Side-chain edits to a nanobody against a bacterial CMP/dCMP deaminase

The target is a bacterial zinc-binding CMP/dCMP deaminase: MEPTMTNEDLELIETARSLIKKRFVEGRHHIAAALRTKSGKVFSGVHVEVYVGRITICGEAVAIGAAATAGDTDIETIVTVDETGRIVSPCGMCREMIADYSPDAQVIILKDKQPHTIKIAELLPFQYEQ

The starting nanobody, numbered sequentially rather than by an antibody scheme, is: EVQLLESGGGEVQPGGSLRLSCAASGFEVRAFIMSWYRQAPGKQREWVSTIRLLGRTEYAESVKGRFTISRDNAKNTLYLQMSSLRAEDTAVYYCAAGAADVDYSSPDAIKYVDYWGQGTLVTVKP

Predicted structure:
């Protein structure tokens, strides 16, 4: 049996889980994301729910924003978890954002209740190109 | 196709030792929060021990210092080493796997278990 997860991937999951446990607020912060860049740095963020729902910010976008603020956006791996610590897939907008910054990024998803690593390109078949 | 198969149960004298094994298939034990539960006749199933993704372990107060949870990721197997066994340790022992990151020592946490084994009986003679 070949393992699909590295120890660094497990650490990243635990980082996102730690964050949402710490920052959960009903109606405001239900989702946390953590990413590791190719340099080995880790950035994370909670989703930001707002009254005007169309400007709610995904946890992945917050984590990418933190990475951008630090000048280190070459994503190796990103994971997102809900308030119970279960892995969730990124929404379509966050898939585009991940791919734009890091076309070779890996995403940890939950498939049939099992953690699975997949390349971002596989989550955007026939992605729009100019 | 997910399966948890416990083994290693049996009869033992007080003060004795047993090692329980739980062979997993259909998923990787290292990626799940793995636990042991036990159920004595006429009692509710109770939490015994948990090992988390990076190896952090937790134990019920009644078993601390006597039981050790561990896993072998290469064999995809969870273990419970039991020592200094007492009559009150008599129970069917269950292997459990969960993807949720909850406090498994809480009675409500049992509902977050995603997979159960069939159980193995441990009997500590009087």
């Amino acid at each position: 049996m070949e393992p699909t997860m590295t120890n660094e991937d497990l650490e990243l999951i635990e980082t996102a889980r730690s964050l949402i446990k710490k920052r959960f607020v009903e109606g405001r912060h239900h989702i946390a994301a953590a990413l590791r860049t190719k340099s080995g740095k880790v950035f994370s963020g909670v989703h930001v729910e707002v009254y005007v729902g169309r400007i709610t910010i995904c946890g992945e976008a917050v984590a990418i924003g933190a990475a951008a603020t630090a000048g280190d956006t070459d994503i190796e791996t990103i994971v997102t978890v809900d308030e119970t610590g279960r892995i969730v897939s990124p929404c379509g907008m966050c898939r585009e954002m991940i791919a734009d910054y890091s076309p070779d990024a890996q995403v940890i998803i939950l498939k049939d209740k099992q953690p699975h690593t997949i390349k971002i390109a596989e989550l955007l078949p026939f992605q729009y190109e100019q | 196709e997910v399966q948890l198969l416990e083994s290693g149960g049996g009869e033992v004298q007080p003060g004795g030792s047993l090692r329980l094994s739980c062979a997993a298939s259909g998923f990787e034990v290292r990626a799940f929060i793995m636990s042991w539960y036990r159920q004595a006749p006429g009692k509710q199933r109770e939490w015994v021990s948990t090992i988390r993704l990076l190896g952090r372990t937790e134990y019920a107060e009644s078993v601390k210092g006597r039981f050790t949870i561990s896993r072998d990721n290469a064999k995809n197997t969870l273990y419970l080493q039991m020592s200094s066994l007492r009559a009150e340790d008599t129970a069917v022992y269950y292997c459990a796997a969960g993807a949720a990151d909850v406090d498994y020592s809480s009675p409500d946490a049992i509902k977050y278990v995603d997979y159960w084994g069939q159980g193995t009986l441990v009997t500590v003679k009087p």

Every structure here is a prediction, and every statement about binding is inferred from those structures rather than measured.

What does Y115->G do in the binder's CDR3 loop? It is predicted to leave binding about the same. The tyrosine rests against target K113, whereas glycine has no side chain and makes no lasting contact. The ring seems to add little in this setting, and the starting sequence remains the working design.

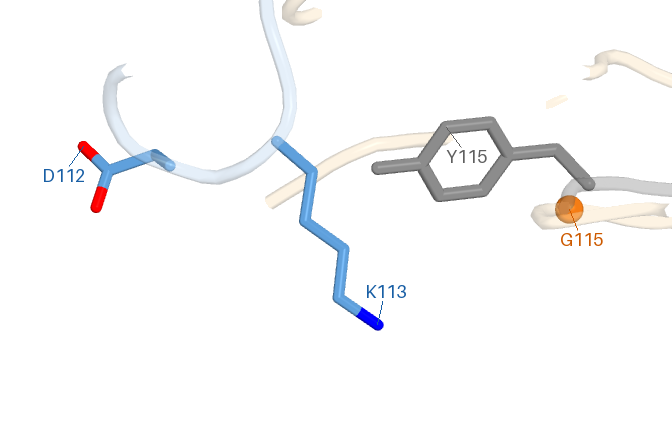
Y115->G beside target D112 and K113, with the old side chain in gray, the new one in orange and target residues in blue. Each close-up shows one of several predicted models, with close polar atoms joined by dashes; some don't hold up in repeat predictions, and the text doesn't count them.

How does F32->L fare in CDR1? This edit is predicted to boost binding, and it enters the working design. Phenylalanine lies against target Q114 and P115, while leucine keeps only the contact with P115. Meanwhile, binder A99 comes to rest on target L110. A smaller hydrophobic side chain may let the neighbouring loops settle more comfortably on the target.

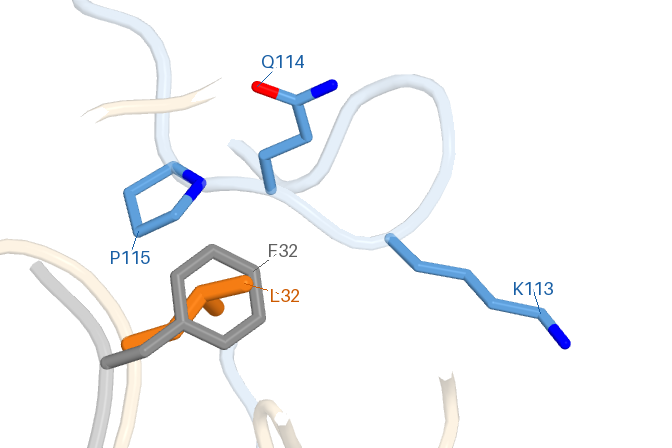
F32->L with target K113, Q114 and P115.

What happens with D101->W in CDR3? Predicted binding diminishes sharply, so the aspartate stays. Although it sits near the negative charge of target E14, it touches R17 and forms a salt bridge with K21 on the same helix. Tryptophan lies along target R17, S18 and K21 and retains the backbone hydrogen bond to target T84. Its broad surface apparently cannot replace the charge pairing.

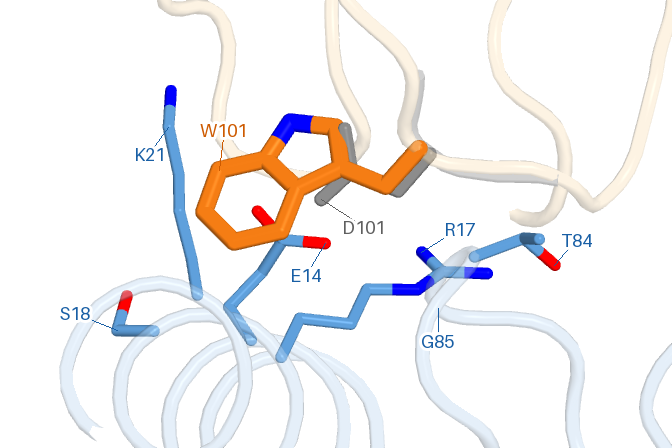
D101->W among target E14, R17, S18, K21, T84 and G85.

And A31->L, in CDR1? The variant is predicted to boost binding and becomes the working design. Alanine reaches target P115, but leucine spans both P115 and target M5, plausibly burying more nonpolar surface. Elsewhere, binder A100 gains contact with target R86 and binder R30 loses contact with target L10, so some of the effect may be indirect.

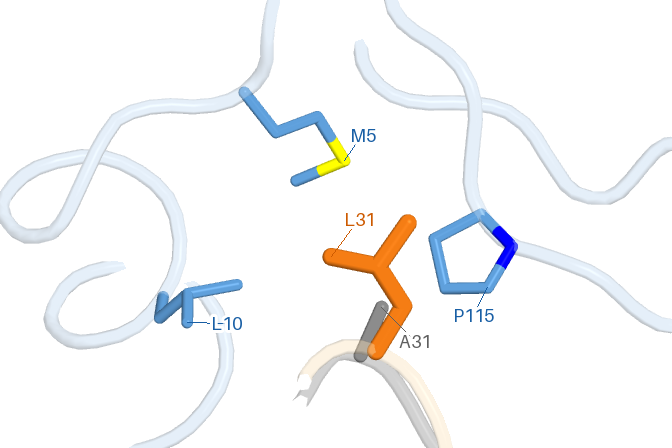
A31->L with target M5, L10 and P115.

What comes of D114->Q in CDR3? It is predicted to diminish binding greatly and is dropped. The aspartate forms salt bridges with target R86 and K113, while neutral glutamine offers only a hydrogen bond to the K113 backbone. Binder A100 and Y115 also lose their respective contacts with those target residues. The negative charge probably holds this part of the loop against a basic patch.

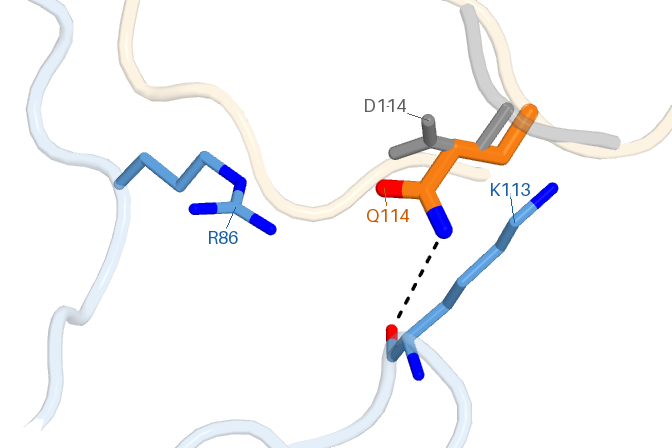
D114->Q beside target R86 and K113.

How does the binder respond to F27->A in CDR1? Predicted binding is essentially unchanged, and the working design keeps its phenylalanine. The ring leans on target Q114, which alanine only grazes. As with binder Y115, an aromatic residue can touch the target without appearing to contribute much.

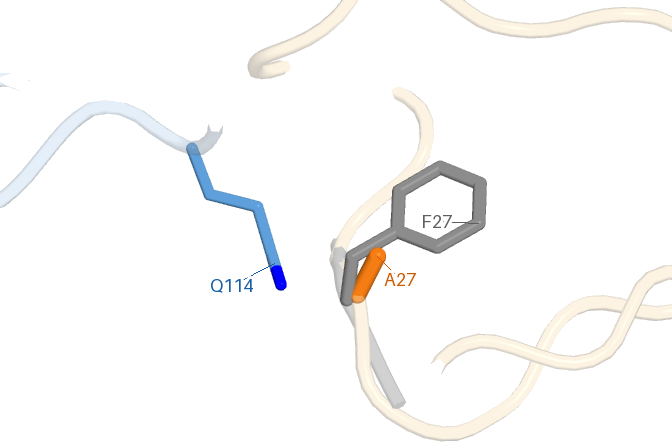
F27->A next to target Q114.

What about D101->Y? This variant is predicted to diminish binding and is set aside. Tyrosine keeps the backbone hydrogen bond to target T84 and touches target K21, but loses the salt bridge there and the contact with target R17. Binder R52 gains a salt bridge with target E14, while binder D114 loses its bridge to target K113 and binder A100 leaves target R86. Again, a ring seems a poor substitute for the charge.

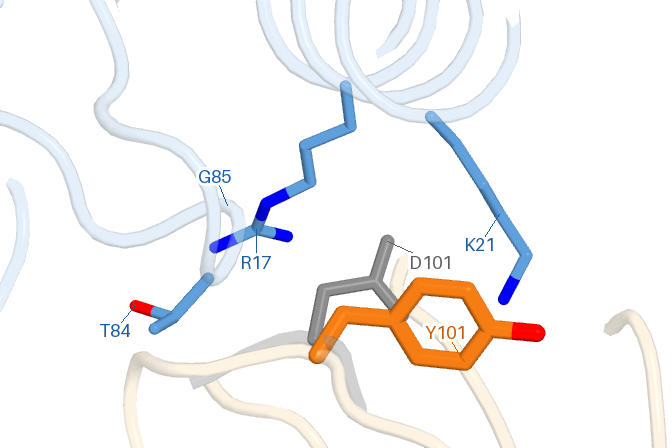
D101->Y with target R17, K21, T84 and G85.

Where does I33->V, in CDR1, lead? It gives a predicted boost in binding, and joins F32->L + A31->L in the working design. Valine is one carbon smaller than isoleucine, and both merely brush target R17. The contacts do not explain the gain.

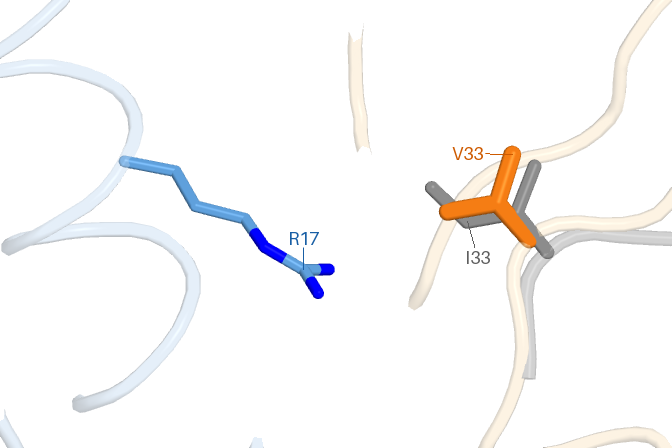
I33->V near target R17.

What is the effect of A99->E in CDR3? Binding is predicted to diminish steeply, so alanine stays. Glutamate preserves the backbone hydrogen bond to target R17 and the contact with target L110, and even adds a salt bridge with target R86. However, binder Y115 loses a hydrogen bond to the backbone of target D112. The longer, charged side chain may crowd the loop or be costly to strip of water, outweighing its new pairing.

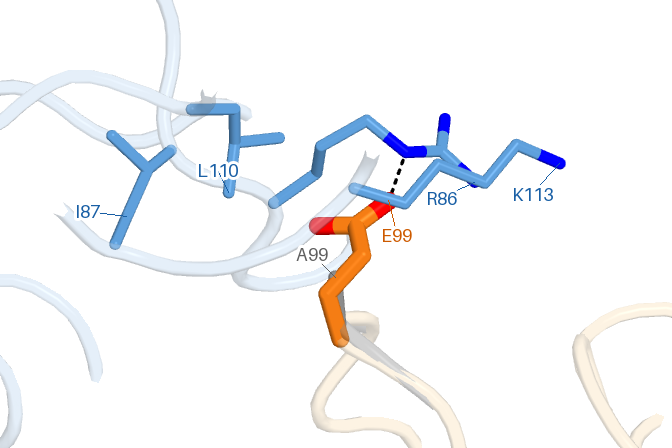
A99->E among target R86, I87, L110 and K113.

How does D101->T compare? It is predicted to diminish binding and is not kept. In the current working design, the aspartate forms salt bridges with both target R17 and K21. Threonine still touches R17 and keeps the backbone bond to target T84, but cannot pair charges, and binder D114 loses its bridge to target K113. Since a small neutral residue also falls short, bulk alone is unlikely to explain the results at this position.

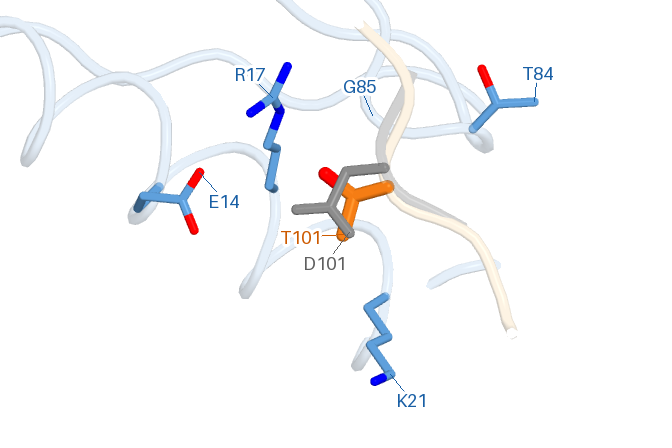
D101->T with target E14, R17, K21, T84 and G85.

What does R52->Y do in CDR2? Modelled binding diminishes, and arginine is retained. The edit removes a positive charge close to target K21, which might look helpful, but tyrosine finds no stable partner on the target. Contact with target E14 also passes from binder L53 to L54. Arginine may help position the loop, though the contacts give no firm explanation.

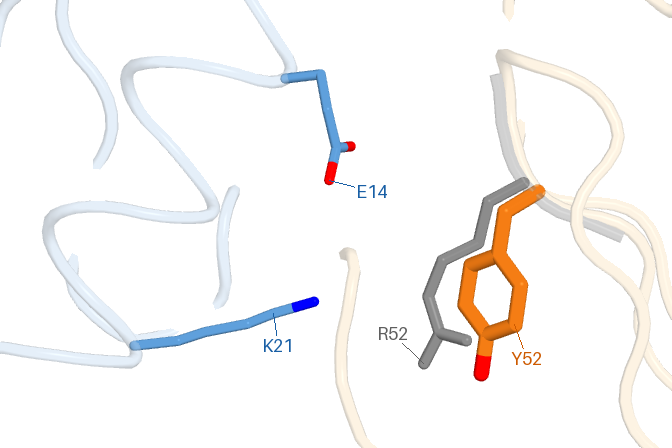
R52->Y near target E14 and K21.

What follows from L32->E? The edit is predicted to diminish binding, so leucine remains. By now the leucine only skims target K113, Q114 and P115. Glutamate skims K113 and Q114 without forming a salt bridge, and binder Y115 loses its hydrogen bond to the target D112 backbone. Taken with the phenylalanine comparison, this suggests that the position suits a medium-sized nonpolar residue.

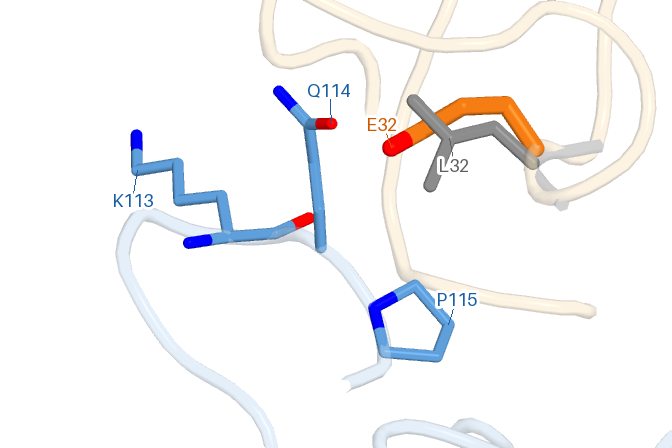
L32->E beside target K113, Q114 and P115.

How does L31->H turn out? It diminishes predicted binding, leaving the working design as it is. Histidine touches target M5 and P115 just as leucine does, but its polar ring is probably a poorer match for these nonpolar partners. Farther away, binder L54 gains contact with target E14, and binder D101 loses its salt bridge with target R17.

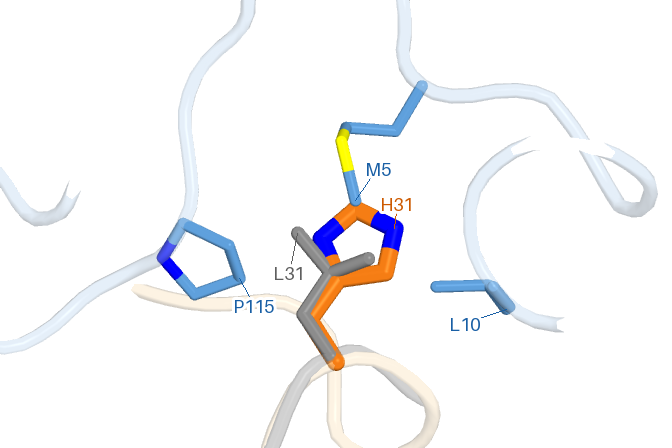
L31->H with target M5, L10 and P115.

And A100->E, in CDR3? Binding is predicted to diminish, and the edit is left out. Alanine simply sits against target R86. Glutamate touches target T84 as well and forms a salt bridge with R86, but binder D114 loses its own bridge to that arginine. The acids appear to compete for one partner, so the new interaction comes at the expense of an existing one.

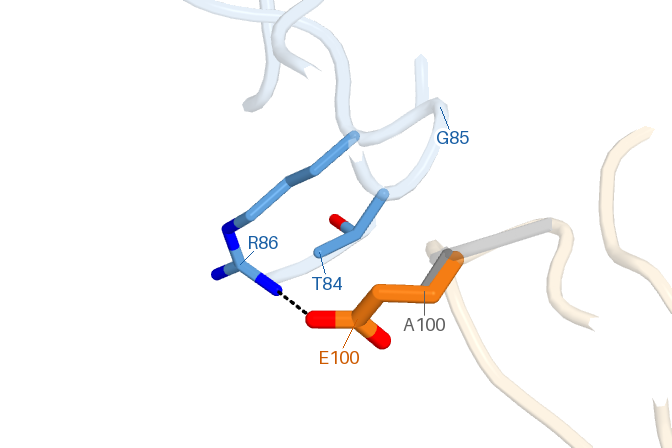
A100->E next to target T84, G85 and R86.

What happens with D114->W? Predicted binding is greatly diminished, and aspartate keeps its place. Tryptophan spreads over target R86, L110 and K113 but gives up the salt bridges. Binder A99 also loses target L110, binder D101 loses its bridge to target R17, and the backbone hydrogen bond to target Q114 moves from binder G26 to E28. Bulk may cause these shifts, but the missing charge is what this variant shares with D114->Q.

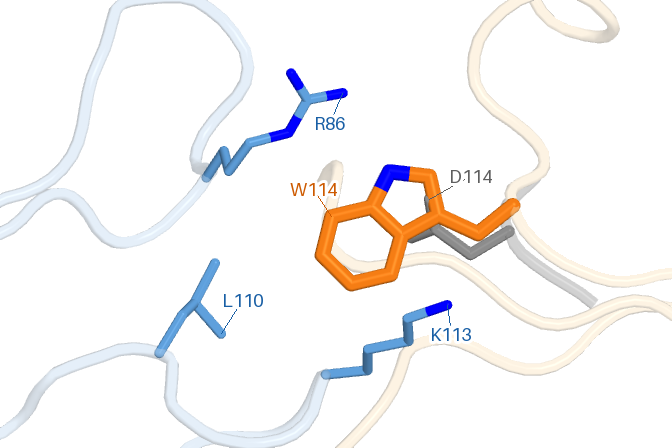
D114->W among target R86, L110 and K113.

How does L53->V fare in CDR2? It is predicted to diminish binding and is not carried forward. Leucine lies against I13 and E14 on the target helix, whereas the shorter valine touches target L10 instead. Binder L54 picks up the E14 contact, and the salt bridge between binder D101 and target R17 disappears. Leucine's extra reach probably helps seat the loop along the helix.

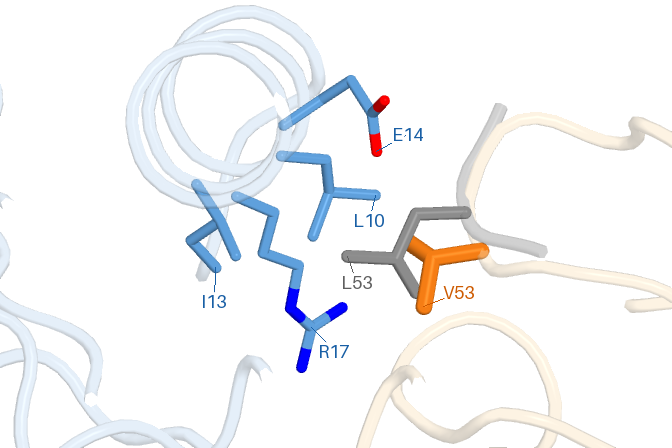
L53->V with target L10, I13, E14 and R17.

What does L31->A do? Predicted binding diminishes, so leucine stays. Alanine keeps target P115 but no longer reaches target M5, and binder D101 loses its salt bridge with target R17. New contacts from binder R30 to target N7 and L10, and from binder L54 to target E14, apparently do not compensate. This mirrors A31->L and supports the idea that reaching M5 with a nonpolar side chain matters.

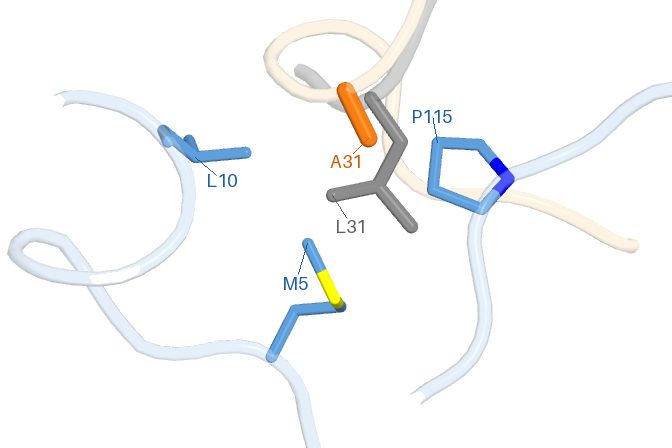
L31->A beside target M5, L10 and P115.

The best design of the series carries A31->L + F32->L + I33->V, which together are predicted to boost binding greatly over the start. Its predicted interface is a confident one, and its sequence is: EVQLLESGGGEVQPGGSLRLSCAASGFEVRLLVMSWYRQAPGKQREWVSTIRLLGRTEYAESVKGRFTISRDNAKNTLYLQMSSLRAEDTAVYYCAAGAADVDYSSPDAIKYVDYWGQGTLVTVKP

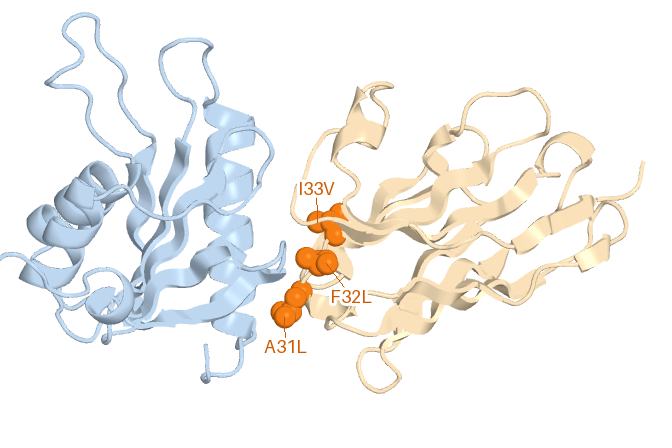
The whole final complex, with the target in pale blue, the binder in pale orange and the side chains of A31->L + F32->L + I33->V as orange spheres.

So what does this target want from a binder? Above all, the predictions favor negative charge at two CDR3 positions. Binder D101 pairs with target R17 and K21, and binder D114 with target R86 and K113. Every neutral replacement tried at either position diminishes predicted binding. Placement matters, though: binder positions 99 and 100 do better with small alanines than with glutamates, even when those glutamates reach target R86.

In CDR1 and CDR2, the predictions favor nonpolar side chains of moderate size. That means leucine at binder position 31 to span target M5 and P115, and leucine at 53 to meet target I13 and E14. They also favor leucine at 32, valine at 33 and the charged arginine at 52, for reasons the contacts leave less clear. The aromatic rings at binder positions 27 and 115 each appear dispensable where tested.

The changes to avoid, by these predictions, are trading either aspartate for a neutral or bulky residue, adding acids at binder positions 99 or 100, making 31 or 32 polar, and shortening the leucines at 31 or 53.